Q: The target is a branched-chain amino acid transport system permease protein from Actinomycetes, possibly just one domain of it.

Target sequence: MAANEDRLVDKQLQVYEDWSAKHRRMIRSLITDELIEEHCKRPLGQHSDDLERVLQYFRRQPQAGKYIGVMTRPWAEYRIGVLSGVRGQPAKILDDETFPTEEAVLHGIFLRRVRDLKGE

Starting nanobody, numbered sequentially: QVQLQESGGGLVQAGGSLRLSCAASGRLFSIYAFGWFRQAPGKEREFVAAISFTGETTYDADSVKGRFAISRDNAKNTVYLQMNSLKPEDTAVYYCAAKLVSGGYRKPESYDYWGQGTQVTVSS

A: Every structure and binding outcome here is a computed prediction rather than a measurement.

Q: In the binder's CDR3, S102 hydrogen-bonds through its backbone to the target's R112. Would S102R help or hurt the predicted interaction?

A: Hurt. The mutant has no reliable pose. A long, positive side chain probably fits poorly so close to the target's arginine. The starting design remains the reference.

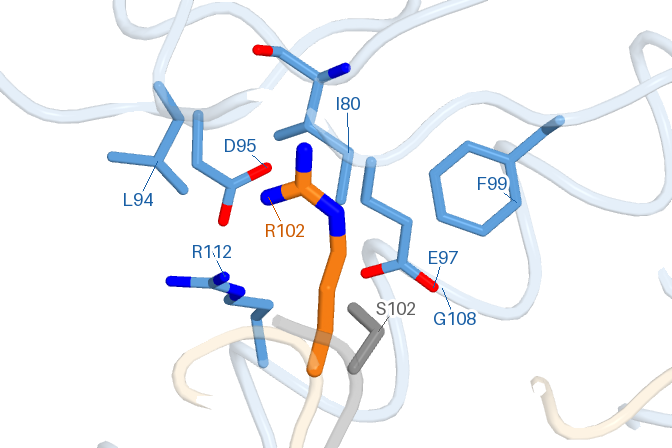
S102R laid onto the earlier design's pose near target E97, F99 and R112, with the old side chain gray, the new one orange and target residues blue. Here and below, any dashes link polar atoms that lie close in one sampled model; the description keeps to bonds found in a majority of the models.

Q: Next door, the binder's V101 rests against target R115. Does V101I do anything to predicted binding?

A: Yes, it strengthens it, and this mutant becomes the reference. Isoleucine keeps R115 and also reaches target V114, plausibly through its extra carbon. Elsewhere, binder I31 trades target I36 for C40, and binder T54 and T57 gain target P100 and E97, respectively. Binder F53 leaves C40, and S102 loses its backbone bond, so the gain may reflect a broader resettling.

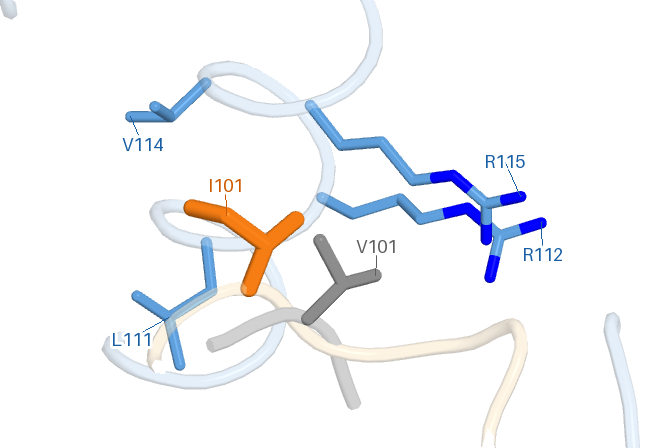
V101I with target L111, R112, V114 and R115.

Q: The binder's R27, in CDR1, now forms a salt bridge with target E37. Imagine a version differing only by R27K. How would its affinity compare?

A: It is predicted to be lower. Lysine keeps the charge but makes no lasting contact with the target. Arginine's longer reach and broad hydrogen-bonding tip may be what hold the glutamate.

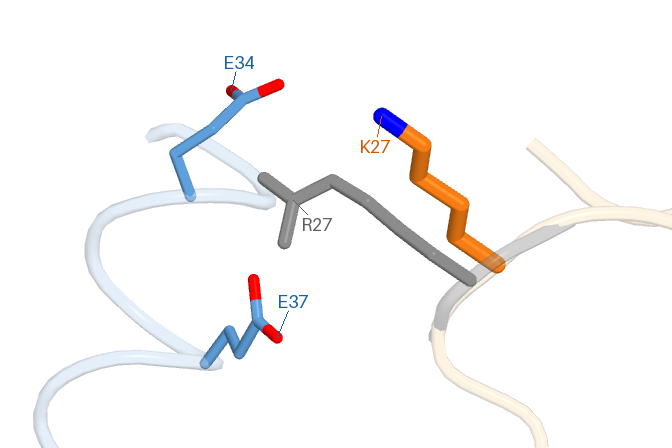
R27K with target E34 and E37.

Q: G103, in the binder's CDR3, only grazes target R112 and R115. Does G103S render the binder less effective?

A: Yes, much less effective in the prediction, with no dependable pose. Such light contacts don't explain the loss. The loop may need a backbone shape that glycine adopts easily, or may lack room for a side chain.

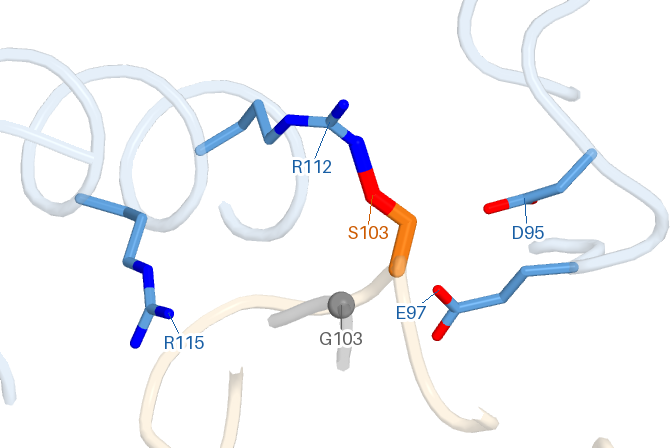
G103S with target D95, E97, R112 and R115.

Q: In CDR2, the binder's T57 lies against target E97 and hydrogen-bonds to the backbone of target T98. Would T57E help or hurt?

A: It is predicted to hurt badly, and the binder's placement becomes uncertain. Glutamate is longer and lacks threonine's hydroxyl, so it probably cannot keep that close backbone bond. It also brings negative charge toward the target's acidic D96 and E97.

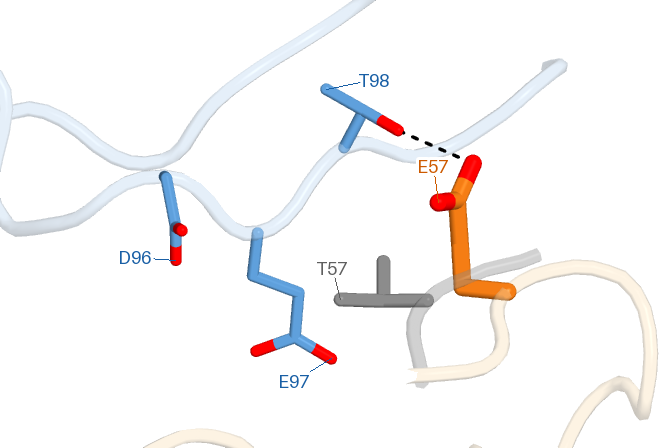
T57E with target D96, E97 and T98.

Q: The binder's I31, in CDR1, sits against target E37 and C40. Does I31F do anything to binding?

A: Yes, it sharply weakens predicted binding and leaves no trustworthy pose. Both side chains are hydrophobic, so shape is the likely problem: a rigid ring may not fit where isoleucine meets this helix.

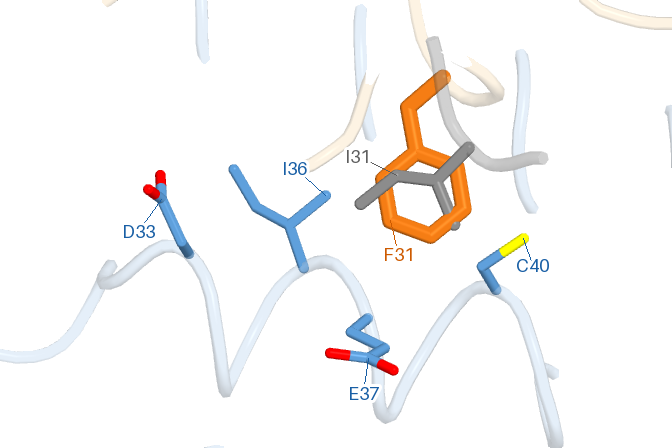
I31F with target D33, I36, E37 and C40.

Q: L100, in the binder's CDR3, nestles against target D33 and I36. With L100W as the only difference from the reference, how would affinity compare?

A: Predicted affinity is far lower, and no convincing pose emerges. Tryptophan's double ring is probably too bulky for the space leucine fills.

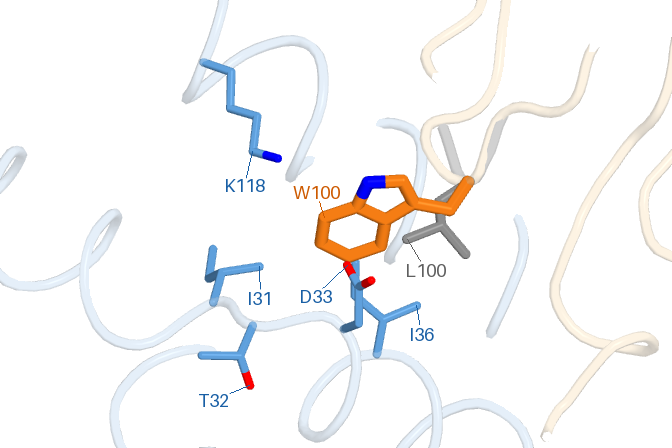
L100W laid onto the earlier design's pose, with target I31, T32, D33, I36 and K118.

Q: The binder's F53, in CDR2, contacts target F99, H107 and L111. Does F53L make the binder less effective?

A: Yes, it is predicted to be far less effective, with no settled pose. Leucine is still hydrophobic, but it is smaller and lacks the flat aromatic face that this patch seems to need.

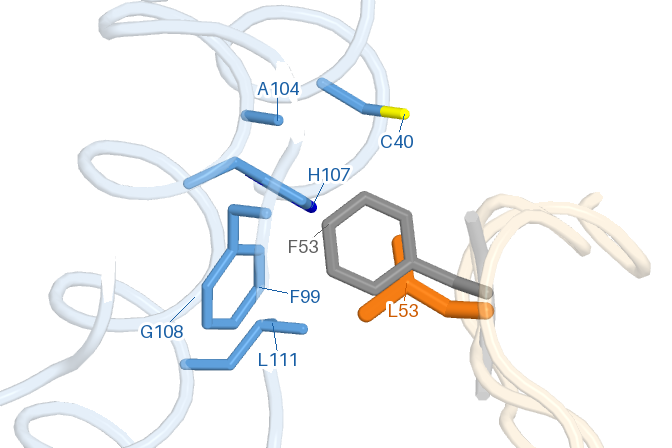
F53L with target C40, F99, A104, H107, G108 and L111.

Q: Starting again from that phenylalanine against target F99, H107 and L111, would F53W help or hurt?

A: Help, according to the prediction, and the mutation is carried forward. Tryptophan keeps target H107 and meets C40 and A104 in place of F99 and L111. Binder Y113 also gains a hydrogen bond to target D33. Taken with the leucine result, this suggests that a broad aromatic surface fills the site best.

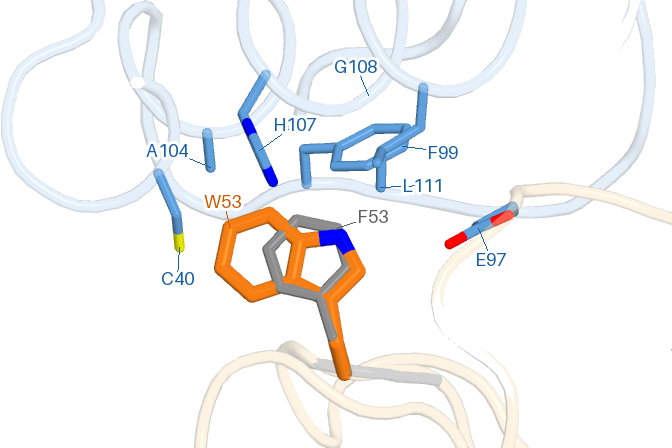
F53W with target C40, F99, A104, H107 and L111.

Q: In this new reference, binder L100 still touches target D33 and I36. Does L100Q do anything to binding?

A: Yes, predicted binding is much weaker. Glutamine stays against I36 and hydrogen-bonds to D33, while binder S102 gains a hydrogen bond to target E97. Those bonds apparently cannot repay the cost of putting a polar amide in leucine's place. Together with tryptophan, this points to both fit and hydrophobicity mattering here.

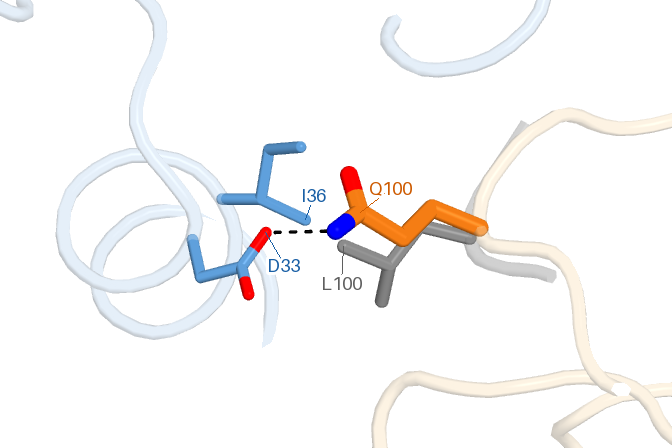
L100Q with target D33 and I36.

Q: Binder Y113, at the end of CDR3, has that hydrogen bond to target D33. Imagine changing only this residue, with Y113K. How would affinity compare?

A: Predicted affinity is roughly unchanged, and the reference keeps tyrosine. Lysine finds no steady partner, despite the aspartate's opposite charge. The tyrosine's hydrogen bond therefore seems to contribute little.

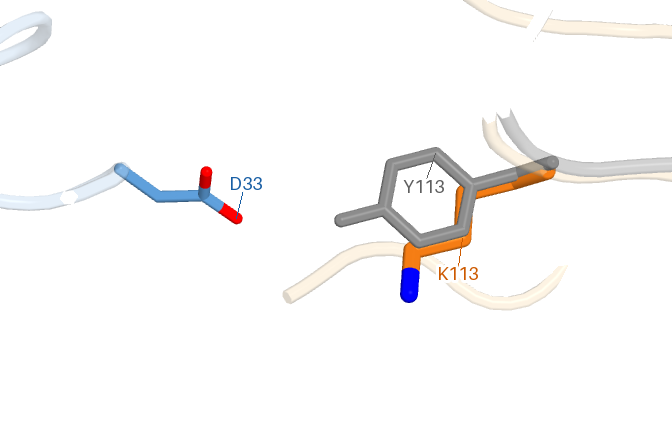
Y113K with target D33.

Q: The binder's Y59, in CDR2, just brushes target D96 and E97. Does Y59K render the binder less effective?

A: Yes, less effective as modelled. Lysine does form a salt bridge with D96, and binder L28 gains contact with target D33, while binder Y113 loses its bond there. These contacts don't readily explain the drop. An exposed salt bridge may be worth little, and the tyrosine may help support the binder's own structure.

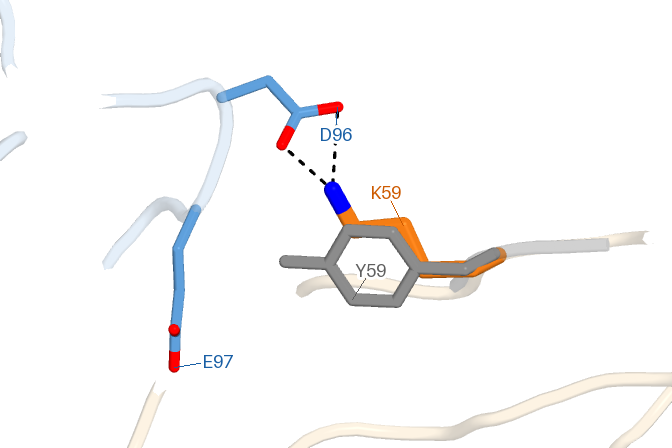
Y59K with target D96 and E97.

Q: Back at binder R27 and its salt bridge to target E37, would R27S help or hurt?

A: It is expected to hurt. Serine is short and uncharged, and it has no consistent contact with the target. Since lysine loses the bridge too, this position seems to call for arginine's geometry as well as its charge.

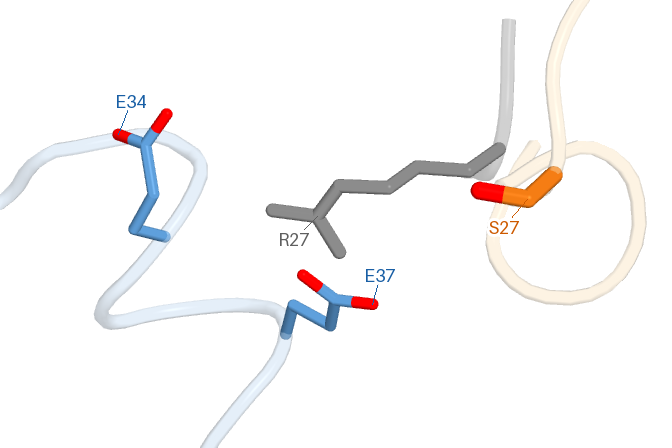
R27S with target E34 and E37.

Q: Does L100F, replacing the binder leucine that lies against target D33 and I36, do anything to binding?

A: Yes, it greatly weakens predicted binding, and the binder cannot be placed with confidence. Hydrophobicity alone is evidently not enough. With both aromatic rings and glutamine faring badly, the site appears to prefer a compact aliphatic side chain.

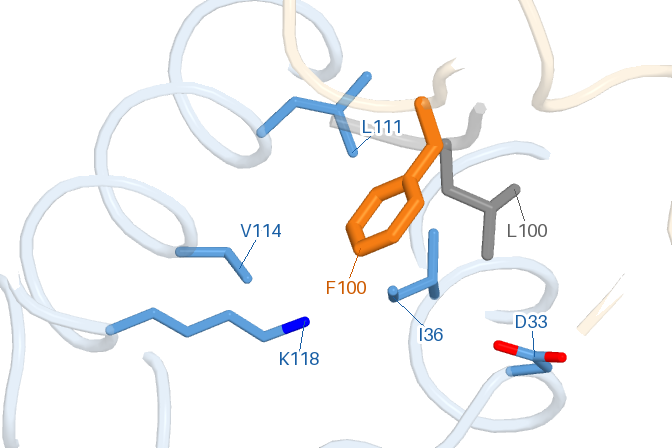
L100F with target D33, I36, L111, V114 and K118.

Q: Binder I101 leans on target V114 and R115. If I101T is the only change, how would affinity compare with the reference?

A: Predicted affinity is higher, so this mutant becomes the reference. Threonine keeps both contacts. Elsewhere, binder L28 gains target D33, W53 gains target L111, and S102 hydrogen-bonds to target E97. Isoleucine outperforms valine and threonine outperforms isoleucine, though with different residues at binder position 53, so size alone is no explanation. Reaching V114 may matter, and a hydroxyl may suit the charged surroundings of R115.

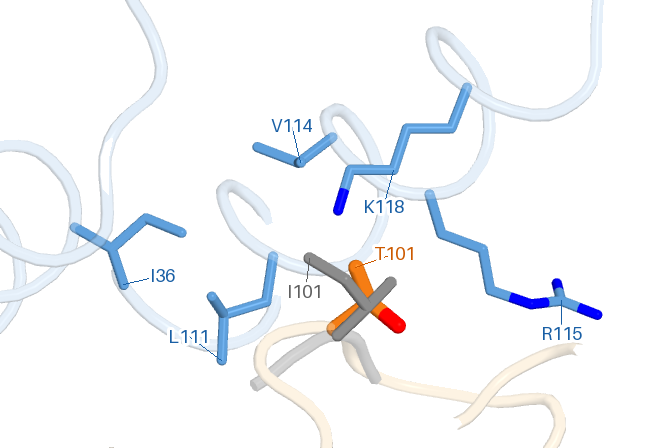
I101T with target L111, V114, R115 and K118.

Q: Binder T57 still touches target E97 and bonds to the backbone of T98. Does T57R render the binder less effective?

A: Yes, far less effective by prediction, with no credible pose. Positive charge might seem suited to this acidic loop, but arginine fares badly just as glutamate does. The likelier requirement is a short side chain that can bond to the target's backbone.

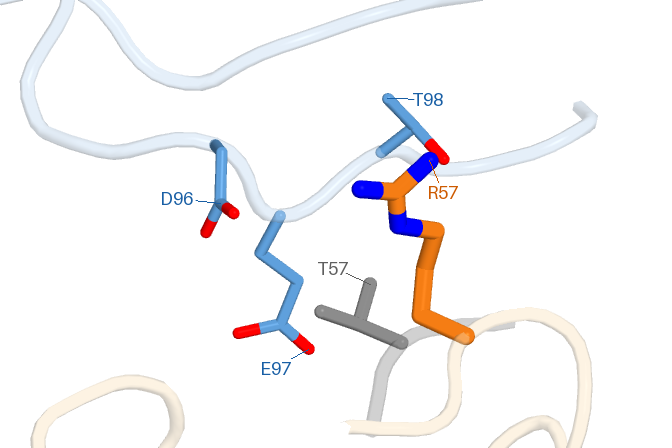
T57R with target D96, E97 and T98.

Q: Which design is best overall?

A: The one carrying F53W+V101T relative to the start, with threonine reached by way of isoleucine. It is predicted to bind far better than the starting nanobody, and its modelled interface is a confident one.

Final sequence: QVQLQESGGGLVQAGGSLRLSCAASGRLFSIYAFGWFRQAPGKEREFVAAISWTGETTYDADSVKGRFAISRDNAKNTVYLQMNSLKPEDTAVYYCAAKLTSGGYRKPESYDYWGQGTQVTVSS

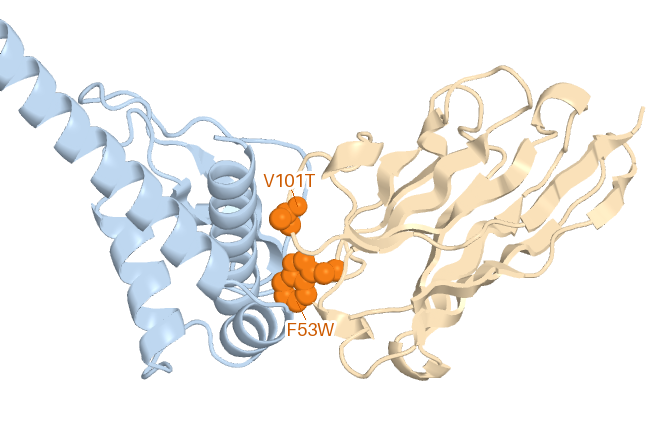
The whole final complex, with the target pale blue, the binder pale orange and the side chains that differ from the start as orange spheres.

Q: What does this target want from a binder?

A: The predictions favor a large aromatic at binder position 53, tryptophan above all, against target C40, A104, H107 and L111. They favor compact aliphatic side chains on the neighboring target helix, with binder L100 against D33 and I36, and binder I31 against E37 and C40. At binder position 101, threonine is preferred against target V114 and R115.

Among polar contacts, they favor binder R27 paired with target E37, and binder T57 bonded to the backbone of target T98. Small residues suit the CDR3 loop, namely S102 and G103. Binder Y59 is worth keeping despite its light contact, whereas Y113 tolerates lysine.

The predictions argue against rings at binder positions 31 and 100, a polar amide at 100, leucine at 53, lysine or serine at 27, and even a small side chain at 103. They also disfavor long charged residues at 57, arginine at 102 and lysine at 59. On this surface, a close fit appears to count for more than an added hydrogen bond or salt bridge.